Interviewer: The target is a bacterial thioesterase domain-containing protein: MIKISVLDFLKKMIAGTLTSDITSMKYPTAISKTLKMKIIEIEYGKATVEIEADDEIHGNQQGTVHGGLLCELADAAIGTAHSTVIGENESFTSLEFKINFFRPVWKDSLRAIAKPVQSGKTITVYNCEIKSSDGKTIALASSTVMTLRGEKAIGR

The starting minibinder is: SNYSIAEKVEIAMDEFKKEFNGPSEDDIDQATIWFGAEDLDSPYDEVTVKDKNGNELEVEVPR

Co-folded model of the target and the binder:
């Protein structure tokens, strides 16, 4: 059993080379398993998460993929990105999440690409662009994330 | 939180559609969630939903 950084763990998970490695956070998350989201790219402070969106599974009343799914996908990408930069005794929480919807989706492979805009010791701001398989921008999210330390990190 | 981001947004979008009698989600162009993240005792988060026509609704959703 070897404890490694979140970043190294996720690189191994993507490559399919995990053995007895562990890290300070649980992966995959319950929601990512339920929605079948996959982390497909990872770097320090950056993450790409993919989902096979399908209006029969994720659809709204208009027959397109529900905006709530797009929010979950972006939040998963942002949370994954931030987990690579915080320490093992740290956690984080969202202060704000905003999303703009540009295009409807019926059935497509969507990629949410999270990158930091501004990083401080406590506050980090992320952008996350959700793209269709043909490269069109479906939605753009931003989020302000607060890193929690010490007693505030406990139970988070 | 007992509610996912998707559930919070869905609750707010449903209230928006009721308020403005607009069944089309395609007209909604923005959602913003303000978390009671620094106050762990707050039972609510706040979701603001806007559409392309300038309609806006602020909805308290369970945390």
């Amino acid at each position: 059993m070897i404890k490694i950084s979140v970043l190294d763990f996720l690189k191994k998970m993507i490559a399919g080379t995990l053995t007895s490695d562990i890290t300070s956070m649980k992966y995959p998350t319950a929601i990512s398993k339920t929605l079948k989201m996959k982390i497909i790219e990872i770097e320090y402070g950056k993450a790409t998460v993919e989902i096979e969106a399908d209006d029969e599974i994720h659809g709204n009343q208009q027959g397109t993929v529900h905006g709530g799914l797009l929010c979950e996908l972006a939040d998963a990408a942002i949370g994954t990105a931030h987990s690579t930069v915080i320490g093992e005794n740290e956690s984080f929480t969202s202060l704000e999440f905003k999303i703009n919807f540009f295009r409807p989706v019926w059935k497509d492979s969507l990629r949410a690409i999270a990158k930091p805009v501004q990083s401080g010791k406590t506050i980090t701001v992320y952008n996350c662009e959700i793209k269709s398989s043909d490269g069109k921008t479906i939605a753009l999210a931003s989020s302000t994330v607060m890193t929690l330390r010490g007693e505030k990190a406990i139970g988070r | 939180s007992n509610y996912s981001i998707a559930e919070k947004v869905e609750i707010a979008m449903d209230e928006f559609k009721k308020e403005f009698n607009g069944p089309s989600e395609d007209d909604i162009d923005q959602a913003t969630i303000w978390f009671g993240a620094e106050d762990l005792d707050s039972p609510y988060d706040e979701v603001t939903v806007k559409d392309k026509n300038g309609n806006e609704l602020e909805v308290e959703v369970p945390r």

Designer: All structures and changes in binding here are predictions, not measurements.

Interviewer: What do the binder substitutions p.Glu10Gln and p.Gln30Asp do?

Designer: Glu10 rests on target His66, while Gln30 touches target Lys98 and hydrogen-bonds to Asn100. Computed binding goes down sharply, and no reliable pose emerges. The shorter aspartate may fail to reach Asn100.

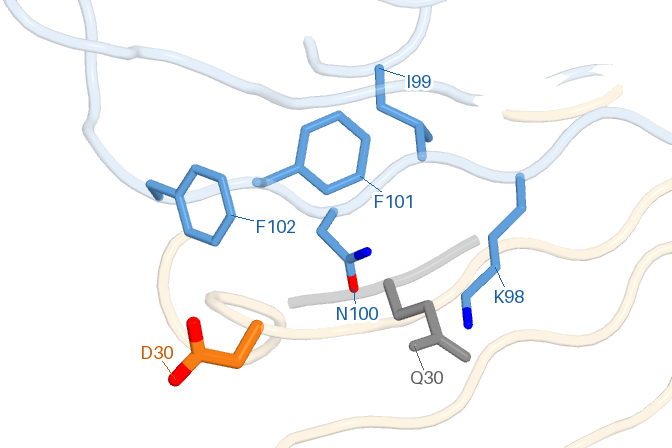
Overlay of p.Gln30Asp near target Lys98 and Asn100, with the old side chain gray, the new orange and target residues blue. The close-ups each come from a single predicted structure, whose polar contacts are dashed; only those that persist from model to model count as bonds in the text.

Interviewer: And p.Lys17Asn with p.Phe35Tyr?

Designer: Lys17 has no steady contact; loop residue Phe35 lies across target Ser94 through Phe97. The pair is computed to be very unfavorable. Placement is uncertain, but the added hydroxyl may fit poorly.

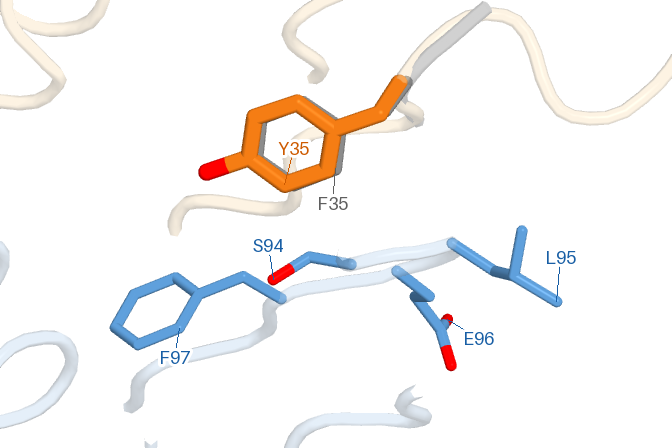
Substitution p.Phe35Tyr beside target Ser94 through Phe97.

Interviewer: What about p.Asp29Pro, p.Ile33Thr and p.Glu38Lys?

Designer: Strand residues Asp29 and Ile33 pair backbones with target Phe101 and Phe97, and Glu38 touches target Met146. Computed binding goes far down, with no dependable pose. Proline lacks an amide hydrogen and could disrupt the pairing.

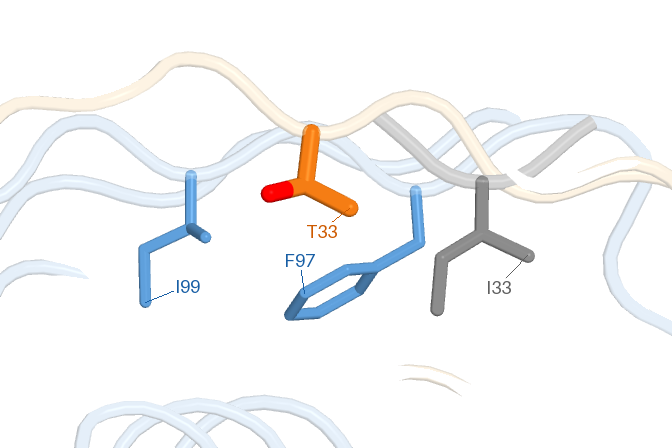
Overlay of p.Ile33Thr near target Phe97 and Ile99.

Interviewer: Suppose p.Phe35Tyr comes with p.Glu10Leu and p.Gln30Met?

Designer: The original residues meet the target's Ser94 through Phe97, His66, Lys98 and Asn100. This mutant is computed to be strongly unfavorable and cannot be placed reliably. Tyrosine is again suspect, though lost polar groups could also matter.

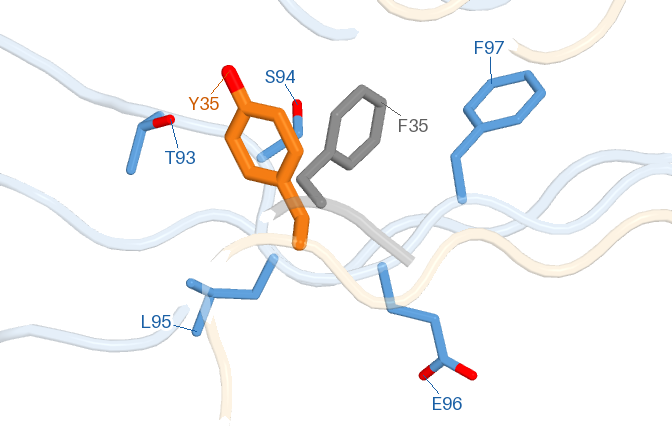
Substitution p.Phe35Tyr beside target Thr93 through Phe97.

Interviewer: How do p.Ile5Glu and p.Lys17Phe fare?

Designer: Of these helix residues, only Ile5 has steady contacts, lying against target Cys71 and Asp75. Computed binding goes down steeply. The pose is unresolved, but Asp75 plausibly repels glutamate.

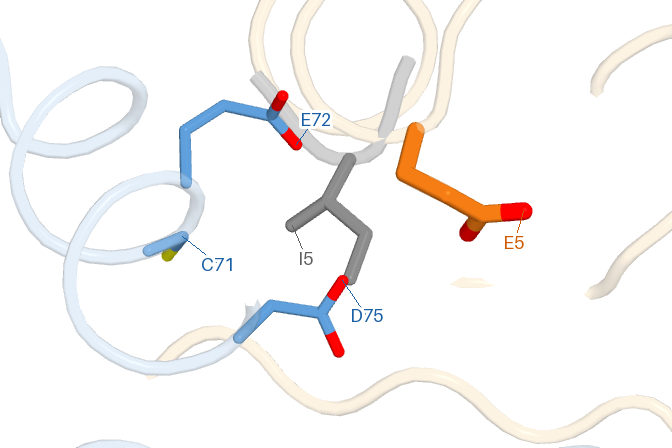
Overlay of p.Ile5Glu near target Cys71, Glu72 and Asp75.

Interviewer: And p.Ile5Tyr with p.Phe35Asp?

Designer: Ile5 sits on the target's helix, Phe35 on its strand. Replacing both is computed to be highly unfavorable, leaving no credible pose. Tyrosine may be too bulky, and aspartate probably cannot replace a ring's packing.

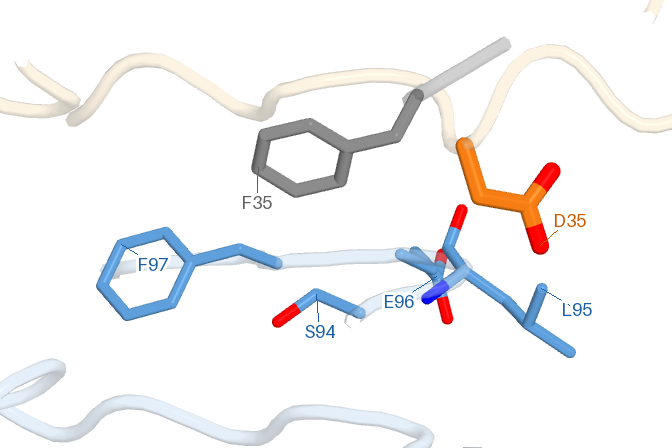
Overlay of p.Phe35Asp near target Ser94 through Phe97.

Interviewer: What about p.Ile5Ala and p.Val9Leu?

Designer: Both original residues touch target Cys71. Computed binding goes down greatly, and the binder's position is unclear. Both replacements are nonpolar, suggesting that size and shape matter here.

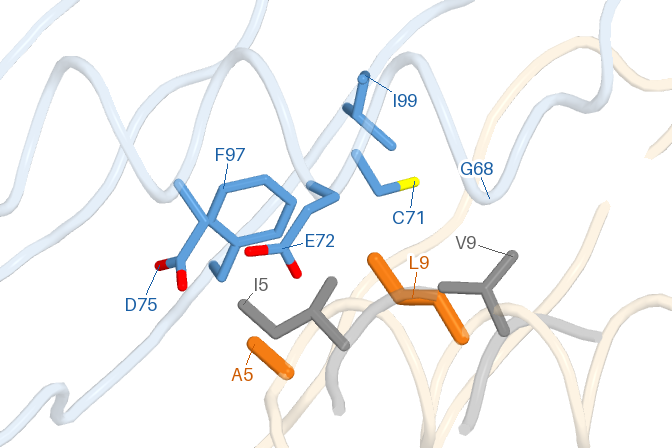
Substitutions p.Ile5Ala and p.Val9Leu around target Cys71 and Asp75.

Interviewer: And p.Val9Ala, p.Asp29Leu and p.Ile33Leu?

Designer: Val9 touches target Cys71; the others pair with target Phe101 and Phe97. The mutant is computed to be unfavorable. Pairing survives and Leu33 leans on Phe97, but Ala9 hardly reaches Cys71, possibly leaving a gap.

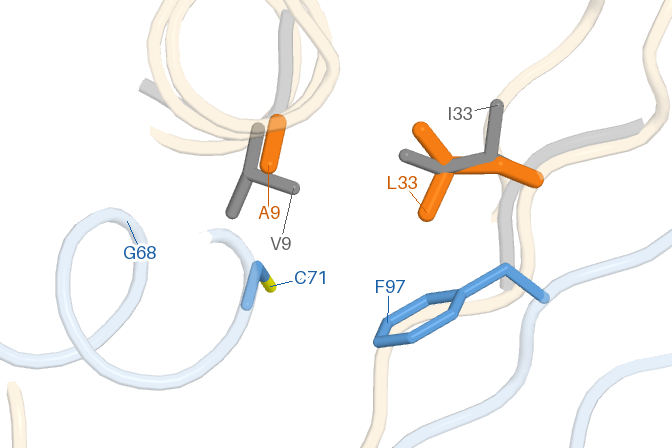
Substitutions p.Ile33Leu and p.Val9Ala near target Cys71 and Phe97.

Interviewer: What happens with p.Ser24Glu, p.Ala31Gln and p.Trp34Asn?

Designer: Ser24 and Trp34 touch target Gln62 and Glu96, and Ala31 pairs with target Ile99. Computed binding goes down markedly. Without a trustworthy pose, crowding by Gln31 is only a guess.

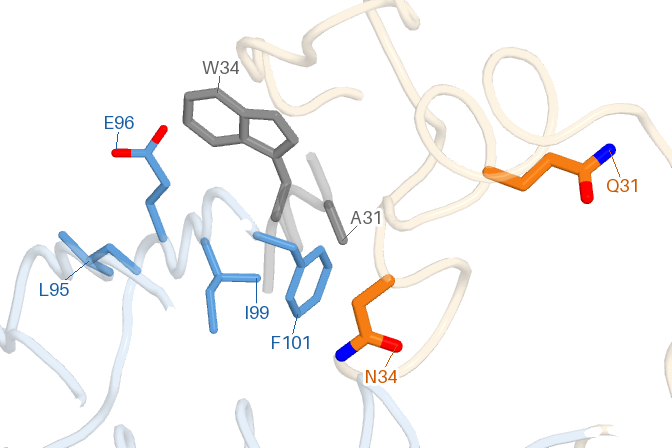
Overlay of p.Ala31Gln and p.Trp34Asn near target Glu96 and Ile99.

Interviewer: How about p.Ala6Tyr and p.Asp29Val?

Designer: Ala6 lies against target Gly68 and Glu72; Asp29 pairs with target Phe101. Computed binding goes up, making this the parent sequence. Tyr6 spreads over target Leu35, His66, Gly68 and Leu69, and Val29 keeps the pairing. Binder Glu10 gains hydrogen bonds to His66 and Gly68, while binder Glu25 loses its bond to His66. The ring's broader coverage probably helps, though neither substitution is isolated.

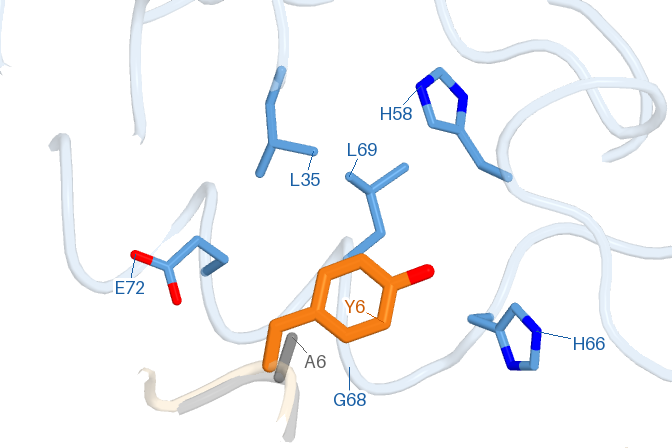
Substitution p.Ala6Tyr among target Leu35, His66, Gly68 and Leu69.

Interviewer: From there, what do p.Met13Tyr, p.Val29Tyr and p.Glu38Ile do?

Designer: Met13 and Val29 meet target Phe101; Glu38 grazes target Leu95 and Met146. The set is computed to be very unfavorable, with no settled pose. Two new rings might crowd Phe101.

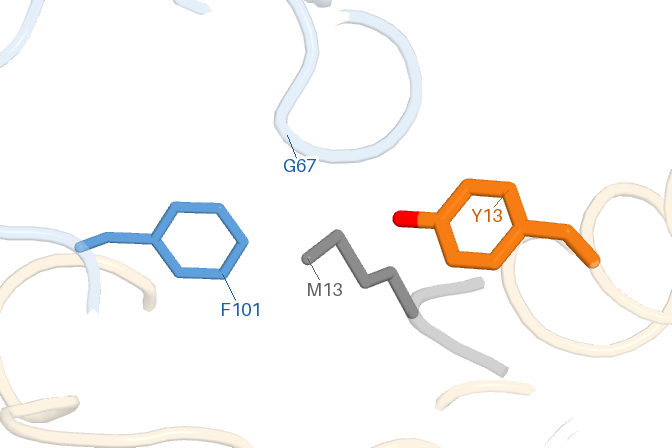
Overlay of p.Met13Tyr near target Gly67 and Phe101.

Interviewer: And p.Glu10Asp, p.Asp26Phe and p.Ile33Phe?

Designer: Glu10 hydrogen-bonds to target His66 and Gly68, Asp26 to target Thr64, and Ile33 contacts target Phe97. Computed binding goes down. The rings add contacts with target Pro104 and Cys71, but the Gly68 and Thr64 bonds disappear, perhaps outweighing that packing.

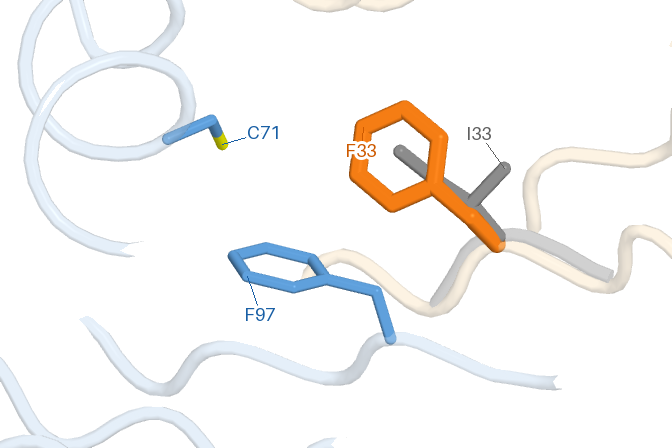
Substitution p.Ile33Phe beside target Cys71 and Phe97.

Interviewer: What of p.Val9His, p.Ser24Arg and p.Gln30Glu?

Designer: Val9 touches target Gly68 and Cys71, Ser24 target Gln62, and Gln30 target Lys98 and Asn100. Computed binding goes down heavily. No pose is convincing, but polar histidine may not suit valine's space.

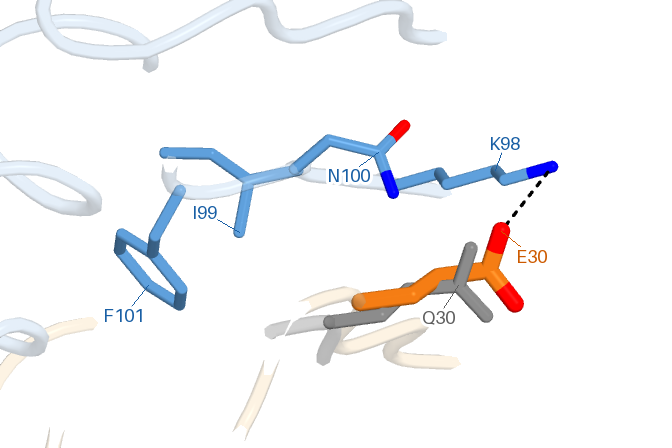
Substitution p.Gln30Glu near target Lys98 and Asn100.

Interviewer: And p.Glu10Asp with p.Ile28Glu and p.Ala31Leu?

Designer: Glu10 bonds to target His66 and Gly68, Ile28 touches target Phe101, and Ala31 pairs with target Ile99. This is computed to be unfavorable. Leu31 adds packing against Ile99, but Asp10 loses Gly68, Glu28 only skims Phe101, and binder Met13 leaves it. Uncovering that ring may be costly.

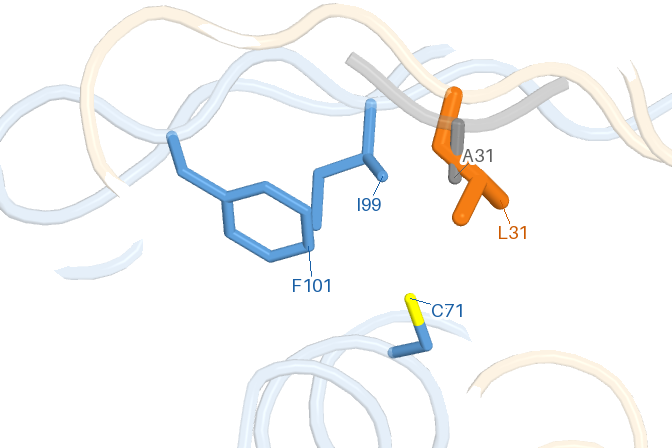
Substitution p.Ala31Leu among target Cys71, Ile99 and Phe101.

Interviewer: How do p.Tyr6Ser, p.Glu10His and p.Val29Met compare?

Designer: Tyr6 and Glu10 cover the patch around target His66 and Gly68; Val29 pairs with target Phe101. Computed binding goes down. Met29 still pairs, but Ser6 touches only target Gly68 and Glu72, and His10 only His66. The smaller footprint likely contributes.

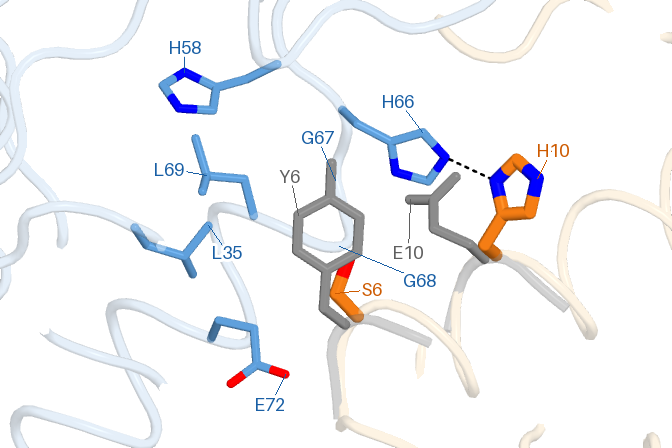
Substitutions p.Tyr6Ser and p.Glu10His near target His66, Gly68 and Glu72.

Interviewer: What about p.Ala31Val, p.Thr32Gln and p.Trp34Asn?

Designer: Ala31 pairs with target Ile99, while Thr32 and Trp34 touch target Lys98 and Glu96. The mutant is computed to be favorable and becomes the parent sequence. Val31 adds contact with target Phe101, Gln32 keeps Lys98, and Asn34 makes little contact. Valine suits strands, and its packing may offset the hydrogen bonds that binder Glu10 and Glu25 lose.

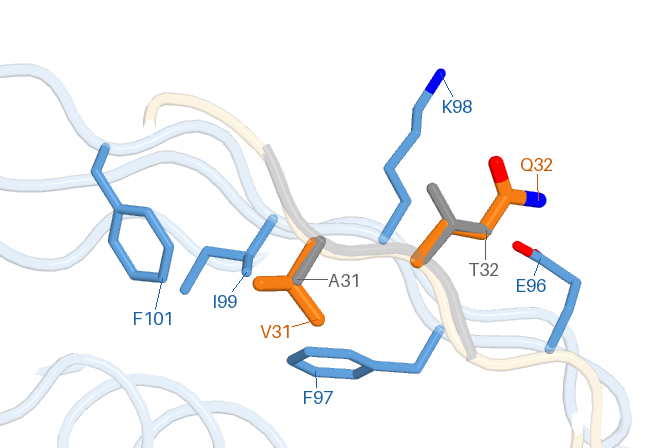
Substitutions p.Ala31Val and p.Thr32Gln beside target Lys98, Ile99 and Phe101.

Interviewer: And p.Gly22Leu, p.Val29Phe and p.Glu38Pro?

Designer: Loop residues Gly22 and Glu38 have no steady contact here; Val29 pairs with target Phe101. Computed binding goes up, so all three join the parent sequence. Leu22 and Phe29 add no contacts, but Pro38 settles against target Thr93, Met146 and Leu148. Binder Pro23 and Gly36 gain backbone hydrogen bonds to target Gln62 and Leu95, although packing on target Phe97 and a bond to Thr64 are lost. Proline may steady the loop against a largely nonpolar patch.

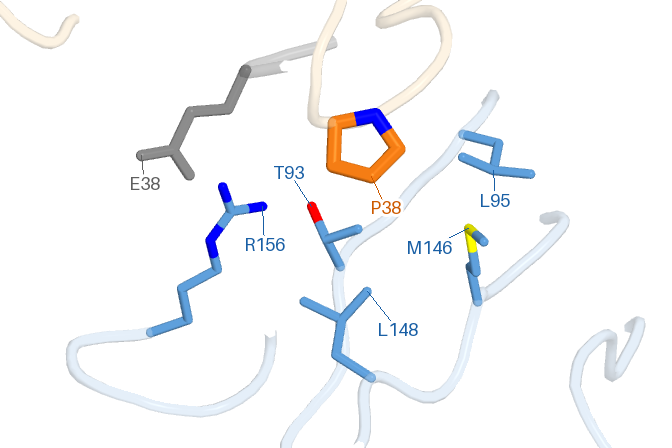
Substitution p.Glu38Pro near target Thr93, Met146 and Leu148.

Interviewer: What do p.Tyr6Arg and p.Pro38Val do?

Designer: Tyr6 covers target His66, Gly68 and Leu69; Pro38 covers target Thr93, Met146 and Leu148. The pair is computed to be strongly unfavorable. Arg6 touches target Glu72 but loses His66 and Leu69, Val38 trades Leu148 for target Leu95, and binder Gly36 loses its bond. Aromatic packing and loop rigidity may both matter.

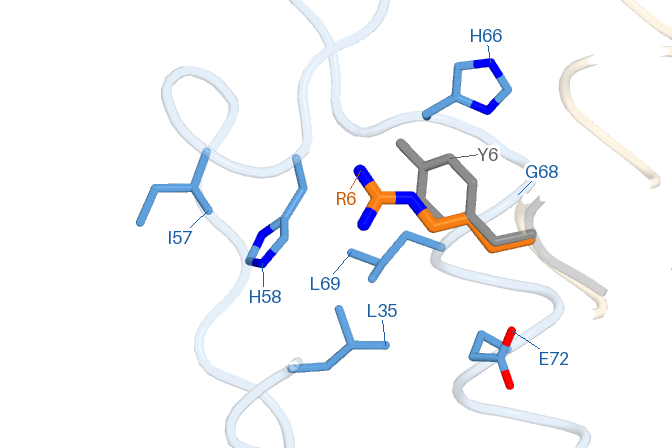
Substitution p.Tyr6Arg near target His66, Leu69 and Glu72.

Interviewer: Which design is best overall?

Designer: The one carrying p.Ala6Tyr, p.Gly22Leu, p.Asp29Phe, p.Ala31Val, p.Thr32Gln, p.Trp34Asn and p.Glu38Pro, with computed binding far above the start: SNYSIYEKVEIAMDEFKKEFNLPSEDDIFQVQINFGAPDLDSPYDEVTVKDKNGNELEVEVPR

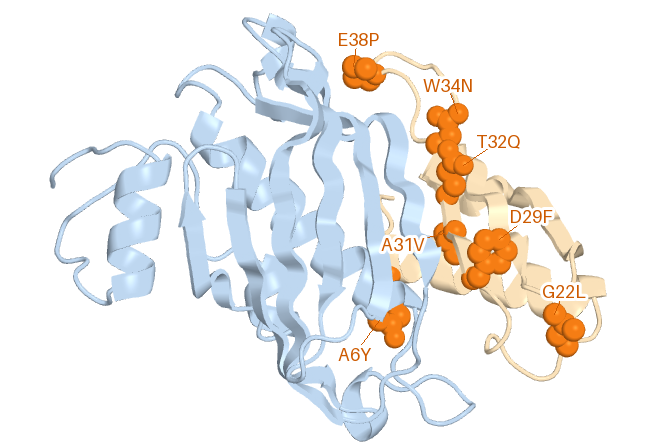
The final complex, with the target pale blue, the binder pale orange and substituted side chains as orange spheres.

Interviewer: What does this target want from a binder?

Designer: The predictions favor a strand whose positions 29, 31 and 33 pair backbones with target Phe101, Ile99 and Phe97. Position 29 accepts valine or phenylalanine, and 31 seems to suit compact, branched valine. In the following loop, they favor Phe35 across target Ser94 through Glu96, and Pro38 against target Met146 and Leu148. On the binder's helix, they favor aliphatic Ile5 and Val9 against target Cys71, aromatic Tyr6 and Glu10 at target His66, and Met13 joining binder Ile28 on Phe101. Polar Glu25 and Gln30 supply hydrogen bonds to target Asn60 and Asn100.

They disfavor mutants that resize or add polarity at binder positions 5 and 9, remove the ring at 6, shorten Glu10, put proline at 29, or replace Gln30 or Phe35. Because the substitutions come in groups, each preference remains an inference.